A tyrosine in a surface loop lies at the heart of this site on the C-type lectin domain of mouse macrophage mannose receptor 1. The binder, a 73-residue miniprotein, meets the site with two helices.

Target sequence: YAGHCYRIHREEKKIQKYALQACRKEGGDLASIHSIEEFDFIFSQLGYEPNDELWIGLNDIKIQMYFEWSDGTPVTFTKWLPGEPSHENNRQEDCVVMKGKDGYWADRACEQPLGYICK

Starting binder: GKSRRERRRDIREAVGVQDEQKAMFLRYVRRELRKGDRTLPRKERRELRRKLKADKKEVARKHEEPVAIIRAQ

Structure prediction before any mutation:
């Protein structure tokens, strides 16, 4: 989409840090998403499945509740699940996944091994 | 190609989303301070206030670059 190559990795699950490293080894980053059109492309054309739970580059690792893309691009679009982002108690959920039947976003513990999307 | 009017609308919307990141953070800070005032001992309240004040300063600094990048488009 728009001159970018995207790849979903659902089989080998990685914690967010290693997923990011894997994407960077490919010469990219965890996916950033900047428009409804880009979101729709990923959701509809890339082989996304309703059971997927996939890291994307959005995170508030550096500053709690201040979200940024790991690739350094501005946050110009979001698609949070209703009620997200959540800040449940002492559990730090500083990393963001695309999940569920609609592919909307939720925060999750960065240490959970999950699939991921490279861009 | 997009028209100039379409580009200006897109820029306004994009800045709005980036501004919402800052707004969401500031609402979180207010909520945490109220919760801390209600539930934390004095020492932990001071530590929380110091941390959140430092985070507020850093967010103010960090927020300017993304907005400038969007507006330069």
């Amino acid at each position: 989409y728009a001159g970018h190559c995207y790849r979903i990795h659902r089989e080998e699950k990685k914690i967010q840090k290693y997923a990011l490293q894997a994407c960077r080894k490919e010469g990219g980053d965890l996916a950033s998403i900047h428009s409804i059109e880009e979101f729709d492309f990923i959701f509809s054309q890339l082989g996304y499945e309703p059971n997927d739970e996939l890291w994307i580059g959005l995170n508030d690792i550096k500053i709690q509740m201040y979200f940024e893309w790991s690739d350094g691009t501005p946050v110009t679009f979001t698609k949070w699940l209703p009620g997200e982002p959540s800040h449940e108690n002492n559990r730090q959920e500083d990393c963001v996944v695309m999940k569920g039947k609609d592919g909307y976003w939720a925060d999750r513990a960065c240490e959970q091994p999950l699939g991921y999307i490279c861009k | 190609g997009k028209s100039r009017r379409e580009r200006r609308r897109d820029i306004r919307e994009a800045v709005g989303v980036q501004d919402e990141q800052k707004a969401m953070f500031l609402r979180y800070v207010r909520r945490e301070l109220r919760k801390g005032d209600r539930t934390l001992p004095r020492k932990e309240r001071r530590e929380l206030r110091r941390k959140l004040k430092a985070d507020k300063k850093e967010v103010a600094r960090k927020h300017e670059e993304p907005v400038a990048i969007i507006r330069a488009q």

Each verdict on binding comes from assessing a predicted interface, so structures and outcomes are both computed, not measured.

The tyrosine, target Tyr66, touches binder Gln18 and Phe25 from helix 1, and Val59 and Lys62 from helix 2. Each trial makes replacements in the reference, the best binder so far, which at first is the starting design.

## Trial 1: positions 55 and 70

Changing aspartate 55 to methionine and isoleucine 70 to tryptophan is predicted to diminish binding. Both helix 2 positions keep their target partners, and Met55 also reaches target Gln64. On helix 1, Gln21 gains a hydrogen bond, but Gln18 loses bonds to the target, which suggests that the added bulk shifts the binder.

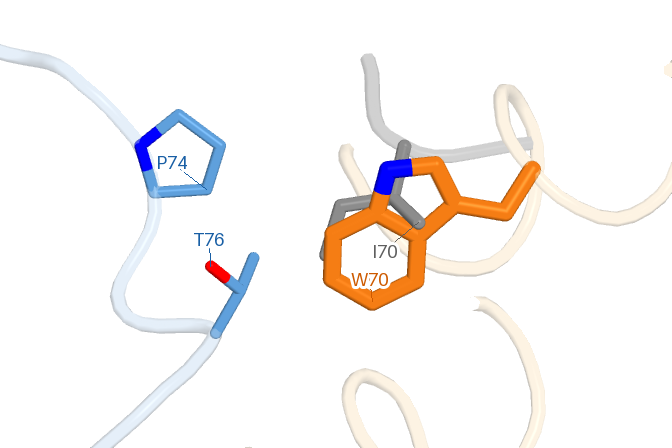
Isoleucine 70 to tryptophan, with the old side chain gray, the new one orange, and target Pro74 and Thr76 blue. Here and below, any dashes link polar atoms that lie close in one sampled model; the discussion ignores those that don't recur across predictions.

## Trial 2: positions 17 and 24

With valine 17 to leucine and methionine 24 to histidine, both in helix 1, the design ranks lower. Leu17 keeps valine's contacts, but His24 gives up methionine's hold on target Met65, Phe67 and Pro85. A polar ring probably suits this oily patch less than a flexible nonpolar chain.

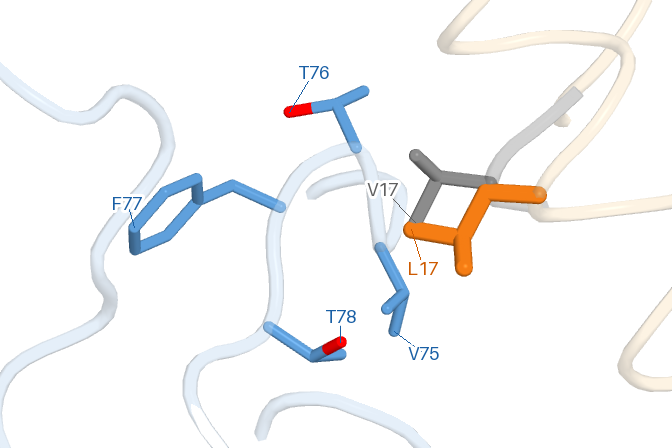
Valine 17 to leucine, beside target Val75, Thr76 and Phe77.

## Trial 3: positions 25 and 62

Phenylalanine 25 to glutamate with lysine 62 to tyrosine is predicted to be strongly deleterious. The binder can no longer be placed reliably. Plausibly, a charge is unwelcome where Phe25 lay against target Ile63, Met65 and Tyr66, and tyrosine cannot reproduce lysine's salt bridge to target Glu68.

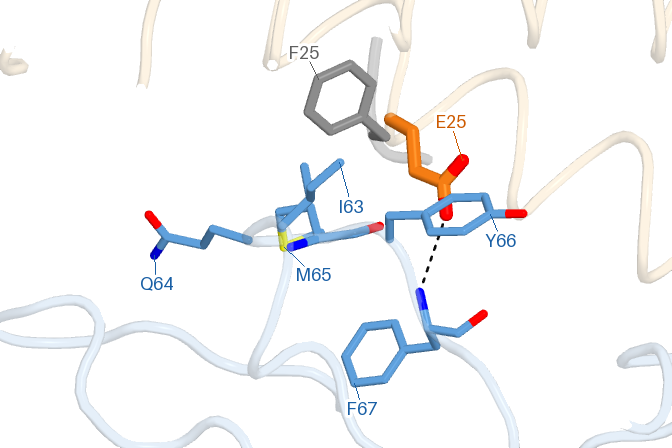
Phenylalanine 25 to glutamate, with the target loop from Ile63 to Phe67.

## Trial 4: positions 54 and 69

A variant carrying alanine 54 to glycine and isoleucine 69 to alanine is expected to be a weaker binder. The shortened side chain at 69 only grazes target Pro74. Position 54 has no lasting contact with the target, though glycine may loosen helix 2.

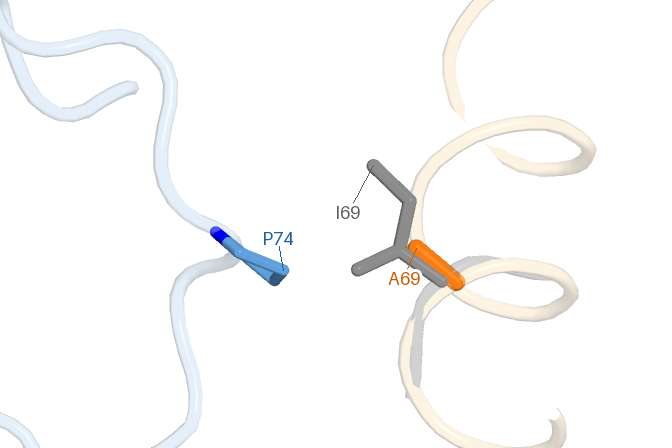
Isoleucine 69 to alanine, next to target Pro74.

## Trial 5: positions 14 and 25

Alanine 14 to tyrosine and phenylalanine 25 to isoleucine together rank far lower. No dependable binding arrangement emerges. Tyrosine may crowd target Thr76, where alanine fitted, while branched isoleucine may fail to cover the surface beneath the phenylalanine ring.

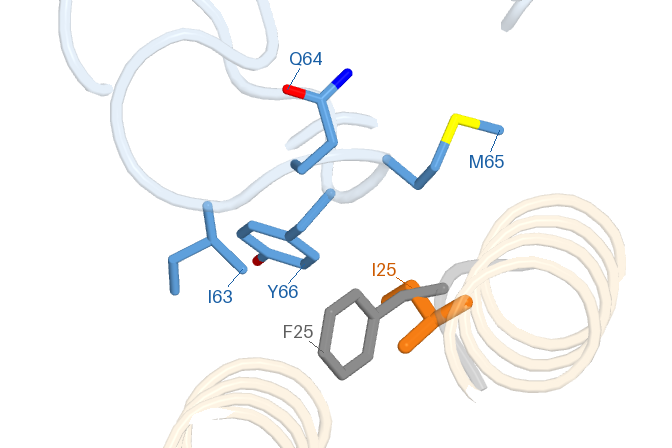
Phenylalanine 25 to isoleucine, near target Ile63, Met65 and Tyr66.

## Trial 6: positions 21 and 70

Changing glutamine 21 to phenylalanine and isoleucine 70 to leucine is predicted to diminish binding sharply. Phe21 adds contacts with target Phe67 and Thr78, but binder Gln18 loses hydrogen bonds, Val17 leaves target Phe77, and Leu70 misses target Pro74. The large ring may gain its contacts at its neighbors' expense.

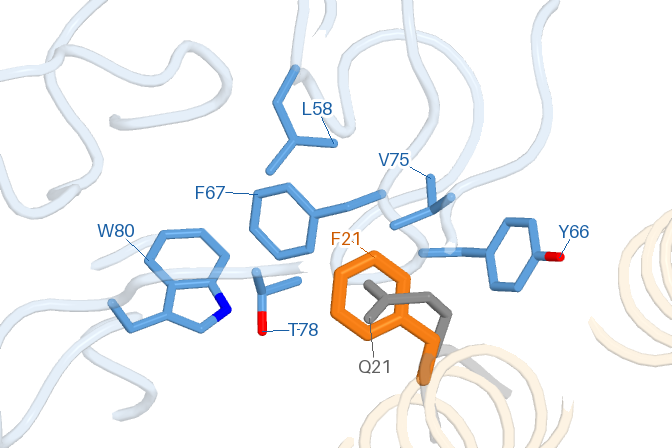
Glutamine 21 to phenylalanine, among target Phe67, Val75 and Thr78.

## Trial 7: positions 18 and 21

Glutamine 18 to asparagine with glutamine 21 to asparagine is predicted to boost binding, and the variant becomes the reference. Asn18 keeps a hydrogen bond to the backbone of target Val75, though not to Tyr66. Asn21 moves from target Val75 to lie against Tyr66 and Phe67, bonding to the latter's backbone. The shorter amides appear well matched to the exposed backbone of these loops.

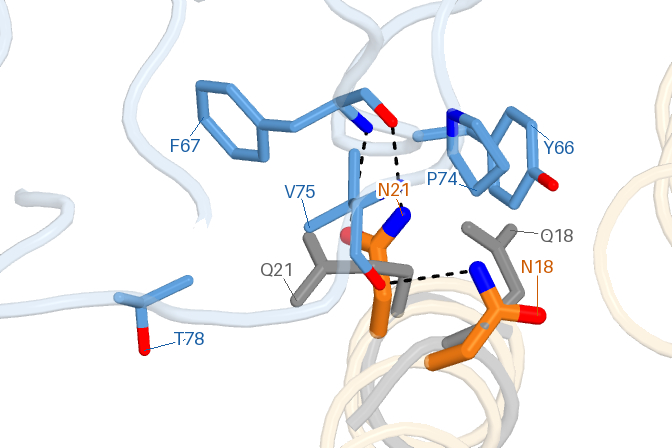
Glutamines 18 and 21 to asparagine, with target Tyr66, Phe67 and Val75.

## Trial 8: positions 25 and 58

The design ranks far lower after phenylalanine 25 to glycine and glutamate 58 to valine. Its position on the target becomes uncertain. Both original residues touch target Ile63, and glycine probably leaves that nonpolar patch uncovered while weakening helix 1.

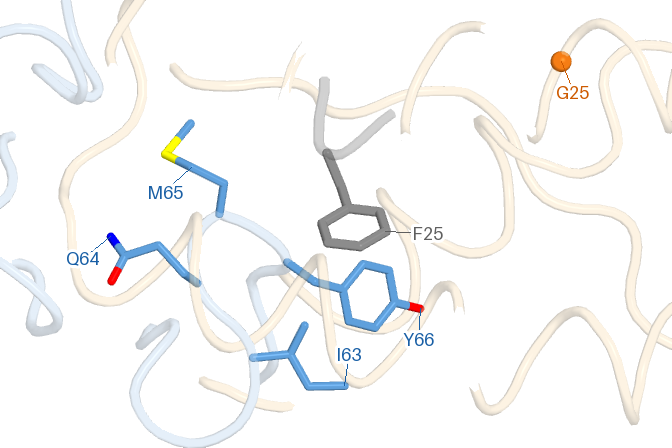
Phenylalanine 25 to glycine, laid onto the reference pose beside target Ile63, Met65 and Tyr66.

## Trial 9: positions 24 and 63

Methionine 24 to isoleucine with histidine 63 to phenylalanine is predicted to be deleterious. Ile24 retains target Pro85 but loses Met65 and Phe67, apparently lacking methionine's reach. On helix 2, Phe63 loses histidine's faint contact with target Tyr66.

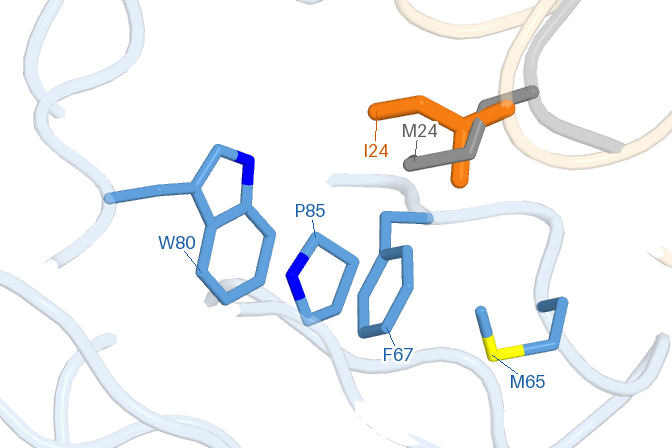
Methionine 24 to isoleucine, with target Met65, Phe67 and Pro85.

## Trial 10: positions 18 and 62

Changing asparagine 18 to glutamine and lysine 62 to valine is predicted to be neutral, so the reference stays. Gln18 recovers its earlier hydrogen bonds, including that to target Tyr66. Val62 forfeits the salt bridge to target Glu68 and scarcely reaches Tyr66. The effects may cancel, or both may be small.

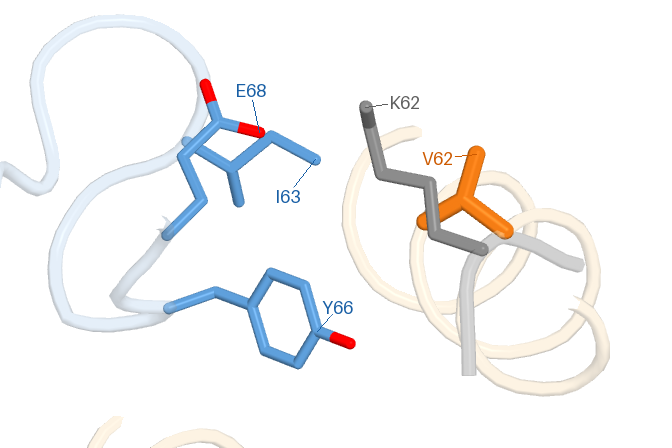
Lysine 62 to valine, near target Ile63, Tyr66 and Glu68.

## Trial 11: positions 18 and 21

Asparagine 18 to tryptophan and asparagine 21 to phenylalanine are expected to give a much weaker binder. The prediction settles on no trustworthy complex. Bulky rings probably cannot fit where small amides bonded to the backbone of target Val75 and Phe67.

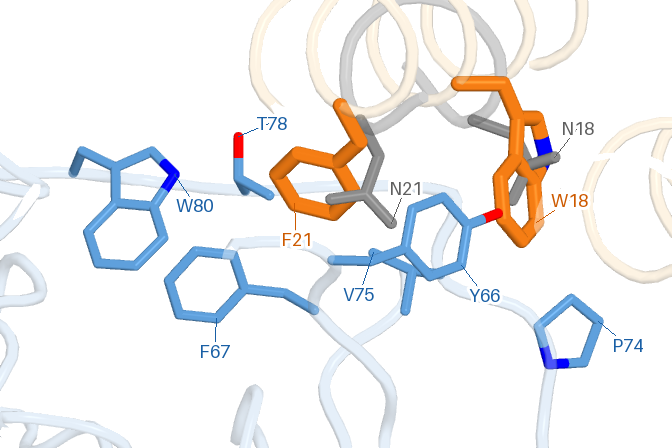
Asparagine 18 to tryptophan and asparagine 21 to phenylalanine, with target Tyr66, Phe67 and Val75.

## Trial 12: positions 28 and 31

Tyrosine 28 to leucine with arginine 31 to threonine ranks lower. Leu28 still meets target Gln64 and Met65, but Thr31 loses arginine's contact with target His87, and binder Phe25 slips off target Met65. Shorter side chains seem to cover less of the target along this stretch of helix 1.

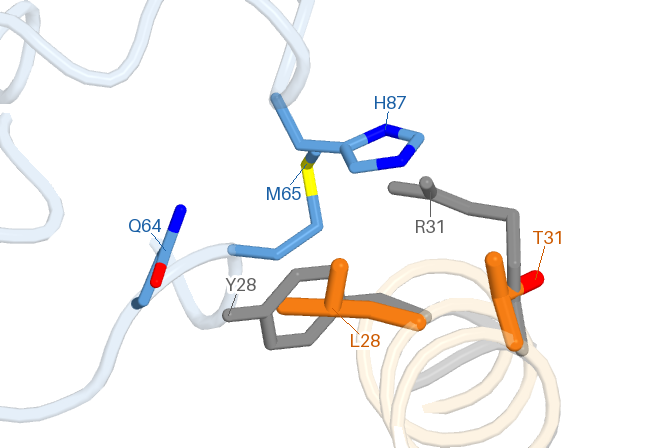
Tyrosine 28 to leucine and arginine 31 to threonine, with target Gln64, Met65 and His87.

## Trial 13: positions 21 and 63

Changing asparagine 21 to glutamine and histidine 63 to tyrosine is predicted to diminish binding greatly. Gln21 keeps the bond to target Phe67 while trading target Tyr66 for Val75, and binder position 63 remains marginal. These modest differences do not explain so large a drop.

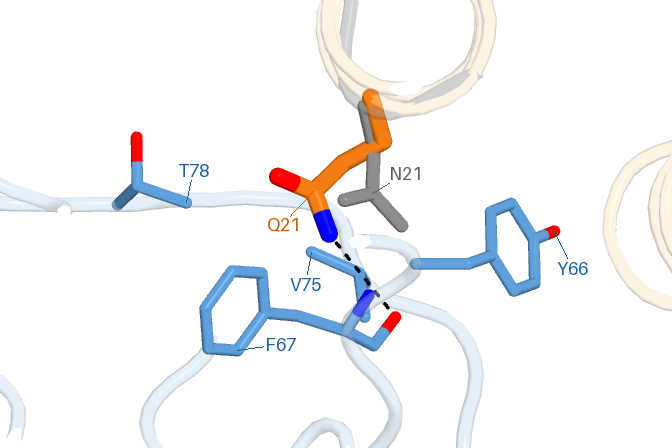
Asparagine 21 to glutamine, beside target Tyr66, Phe67 and Val75.

## Trial 14: positions 14 and 25

Alanine 14 to isoleucine with phenylalanine 25 to isoleucine is predicted to be highly deleterious. As in trial 5, no reliable placement results. Losing the aromatic ring is a likely cause, although both trials also enlarge the residue facing target Thr76.

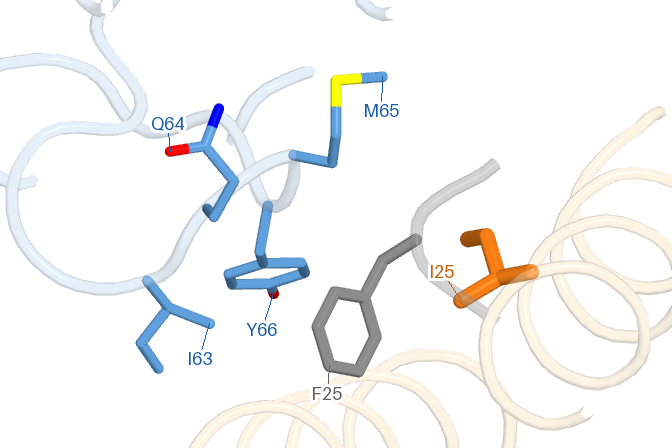
Phenylalanine 25 to isoleucine, overlaid on the reference pose with target Ile63, Met65 and Tyr66.

## Trial 15: positions 21 and 58

A far weaker binder is expected from asparagine 21 to glycine and glutamate 58 to aspartate. How it would sit on the target is unclear. Glycine has no side chain to bond with target Phe67, and the shorter aspartate may fall short of target Ile63.

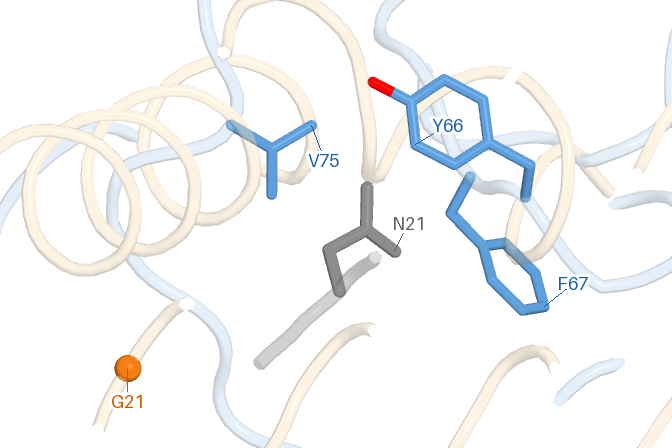
Asparagine 21 to glycine, laid onto the reference pose near target Tyr66, Phe67 and Val75.

## Trial 16: positions 28 and 63

With tyrosine 28 to tryptophan and histidine 63 to tryptophan, the design ranks lower. The larger rings find no new partners: Trp28 stays on target Gln64 and Met65, and Trp63 only brushes target Tyr66. Binder Asn21 loses its packing against target Phe67, but the contacts offer no firm explanation.

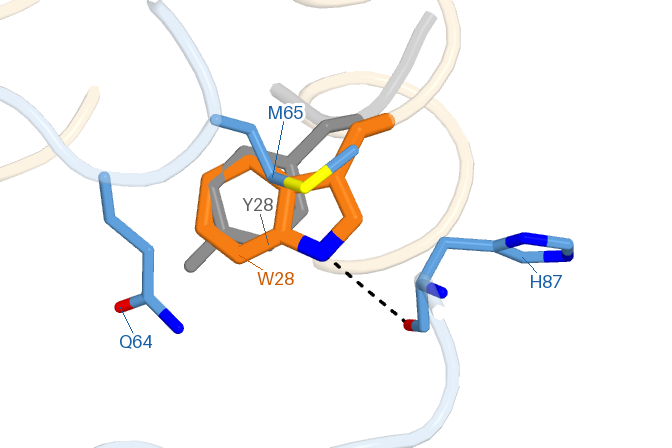
Tyrosine 28 to tryptophan, beside target Gln64, Met65 and His87.

## Trial 17: positions 35 and 69

Lysine 35 to serine with isoleucine 69 to tyrosine is predicted to diminish binding. In helix 1, Ser35 loses lysine's hydrogen bond to target Asn90, while in helix 2, Tyr69 merely keeps the contact with target Pro74. Either the lost bond or the extra bulk could be responsible.

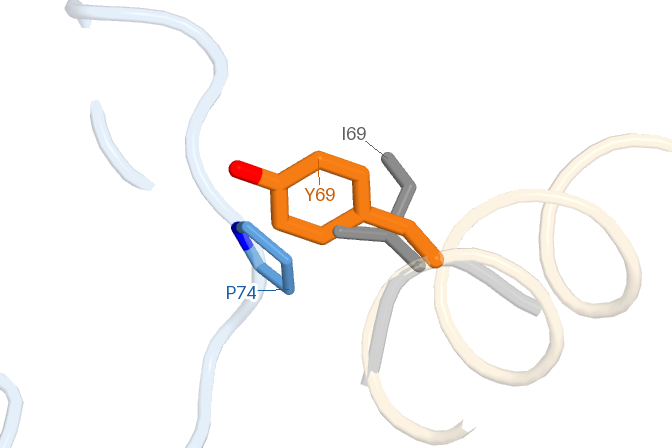
Isoleucine 69 to tyrosine, next to target Pro74.

## Trial 18: positions 66 and 69

Proline 66 to histidine with isoleucine 69 to valine is predicted to be strongly beneficial, and both replacements enter the reference. Both positions still rest on target Pro74, and binder Asn21 shifts its packing from target Phe67 to Val75, so the contacts hardly explain the gain. Removing proline, which cannot donate a backbone hydrogen bond, may let helix 2 sit better, but neither replacement is tested alone.

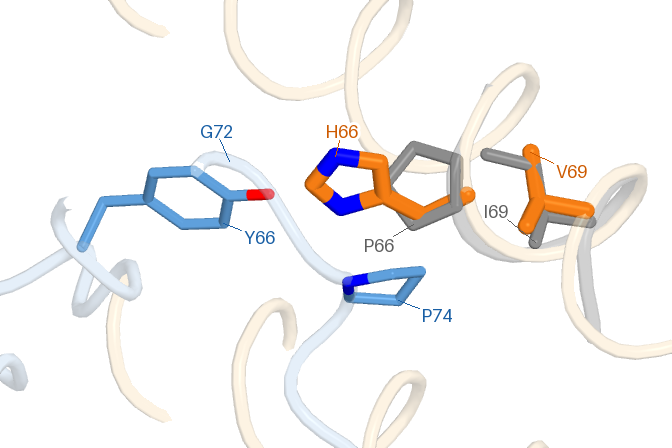
Proline 66 to histidine and isoleucine 69 to valine, with target Tyr66, Gly72 and Pro74.

## Trial 19: positions 25 and 66

Phenylalanine 25 to valine and histidine 66 to asparagine together rank far lower. Val25 keeps target Tyr66 but loses Ile63 and Met65, and binder Met24 parts from target Met65 and Phe67. A new hydrogen bond from binder Asn66 to target Tyr66 apparently cannot repay the lost nonpolar contact.

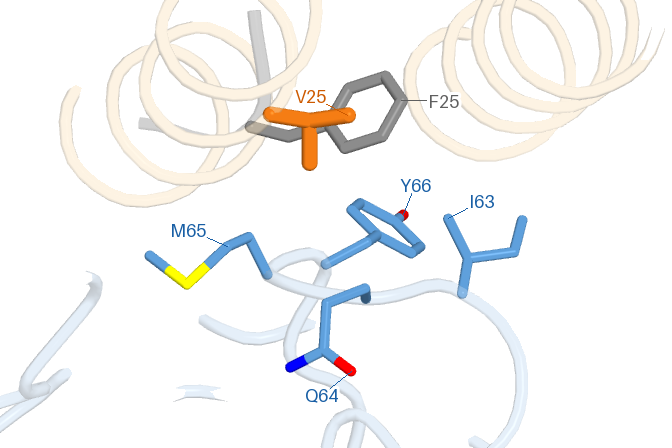
Phenylalanine 25 to valine, near target Ile63, Met65 and Tyr66.

## What the predictions favor

The best design comes from trial 18 and ranks far higher than the start. It carries glutamine 18 to asparagine, glutamine 21 to asparagine, proline 66 to histidine and isoleucine 69 to valine, and its interface is predicted with confidence.

Final binder: GKSRRERRRDIREAVGVNDENKAMFLRYVRRELRKGDRTLPRKERRELRRKLKADKKEVARKHEEHVAVIRAQ

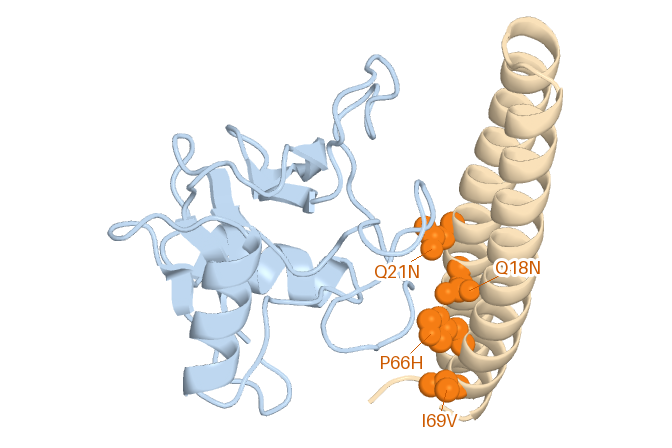
The final complex, with the target pale blue, the binder pale orange, and side chains that differ from the start as orange spheres.

The predictions favor a nonpolar center on helix 1, with aromatic Phe25 over target Ile63, Met65 and Tyr66, and long, flexible Met24 reaching target Met65, Phe67 and Pro85. Every variant lacking Phe25 ranks far lower, although each carries a second replacement. Nearby, they favor amides that bond to the target backbone: asparagine at 21, and asparagine or perhaps glutamine at 18. Small Ala14 and Val17 cover the target loop around Thr76, while Tyr28 and Arg31 extend the opposite edge.

On helix 2, the preferred combination places His66, Val69 and Ile70 around target Pro74. Binder Asp55, Glu58 and Val59 flank target Ile63, and binder Lys62 forms a salt bridge that may be dispensable. The predictions argue against bulky residues at binder positions 14, 18 and 21, larger rings at 63, glycine within the helices, and shorter or polar side chains at 24 and 25.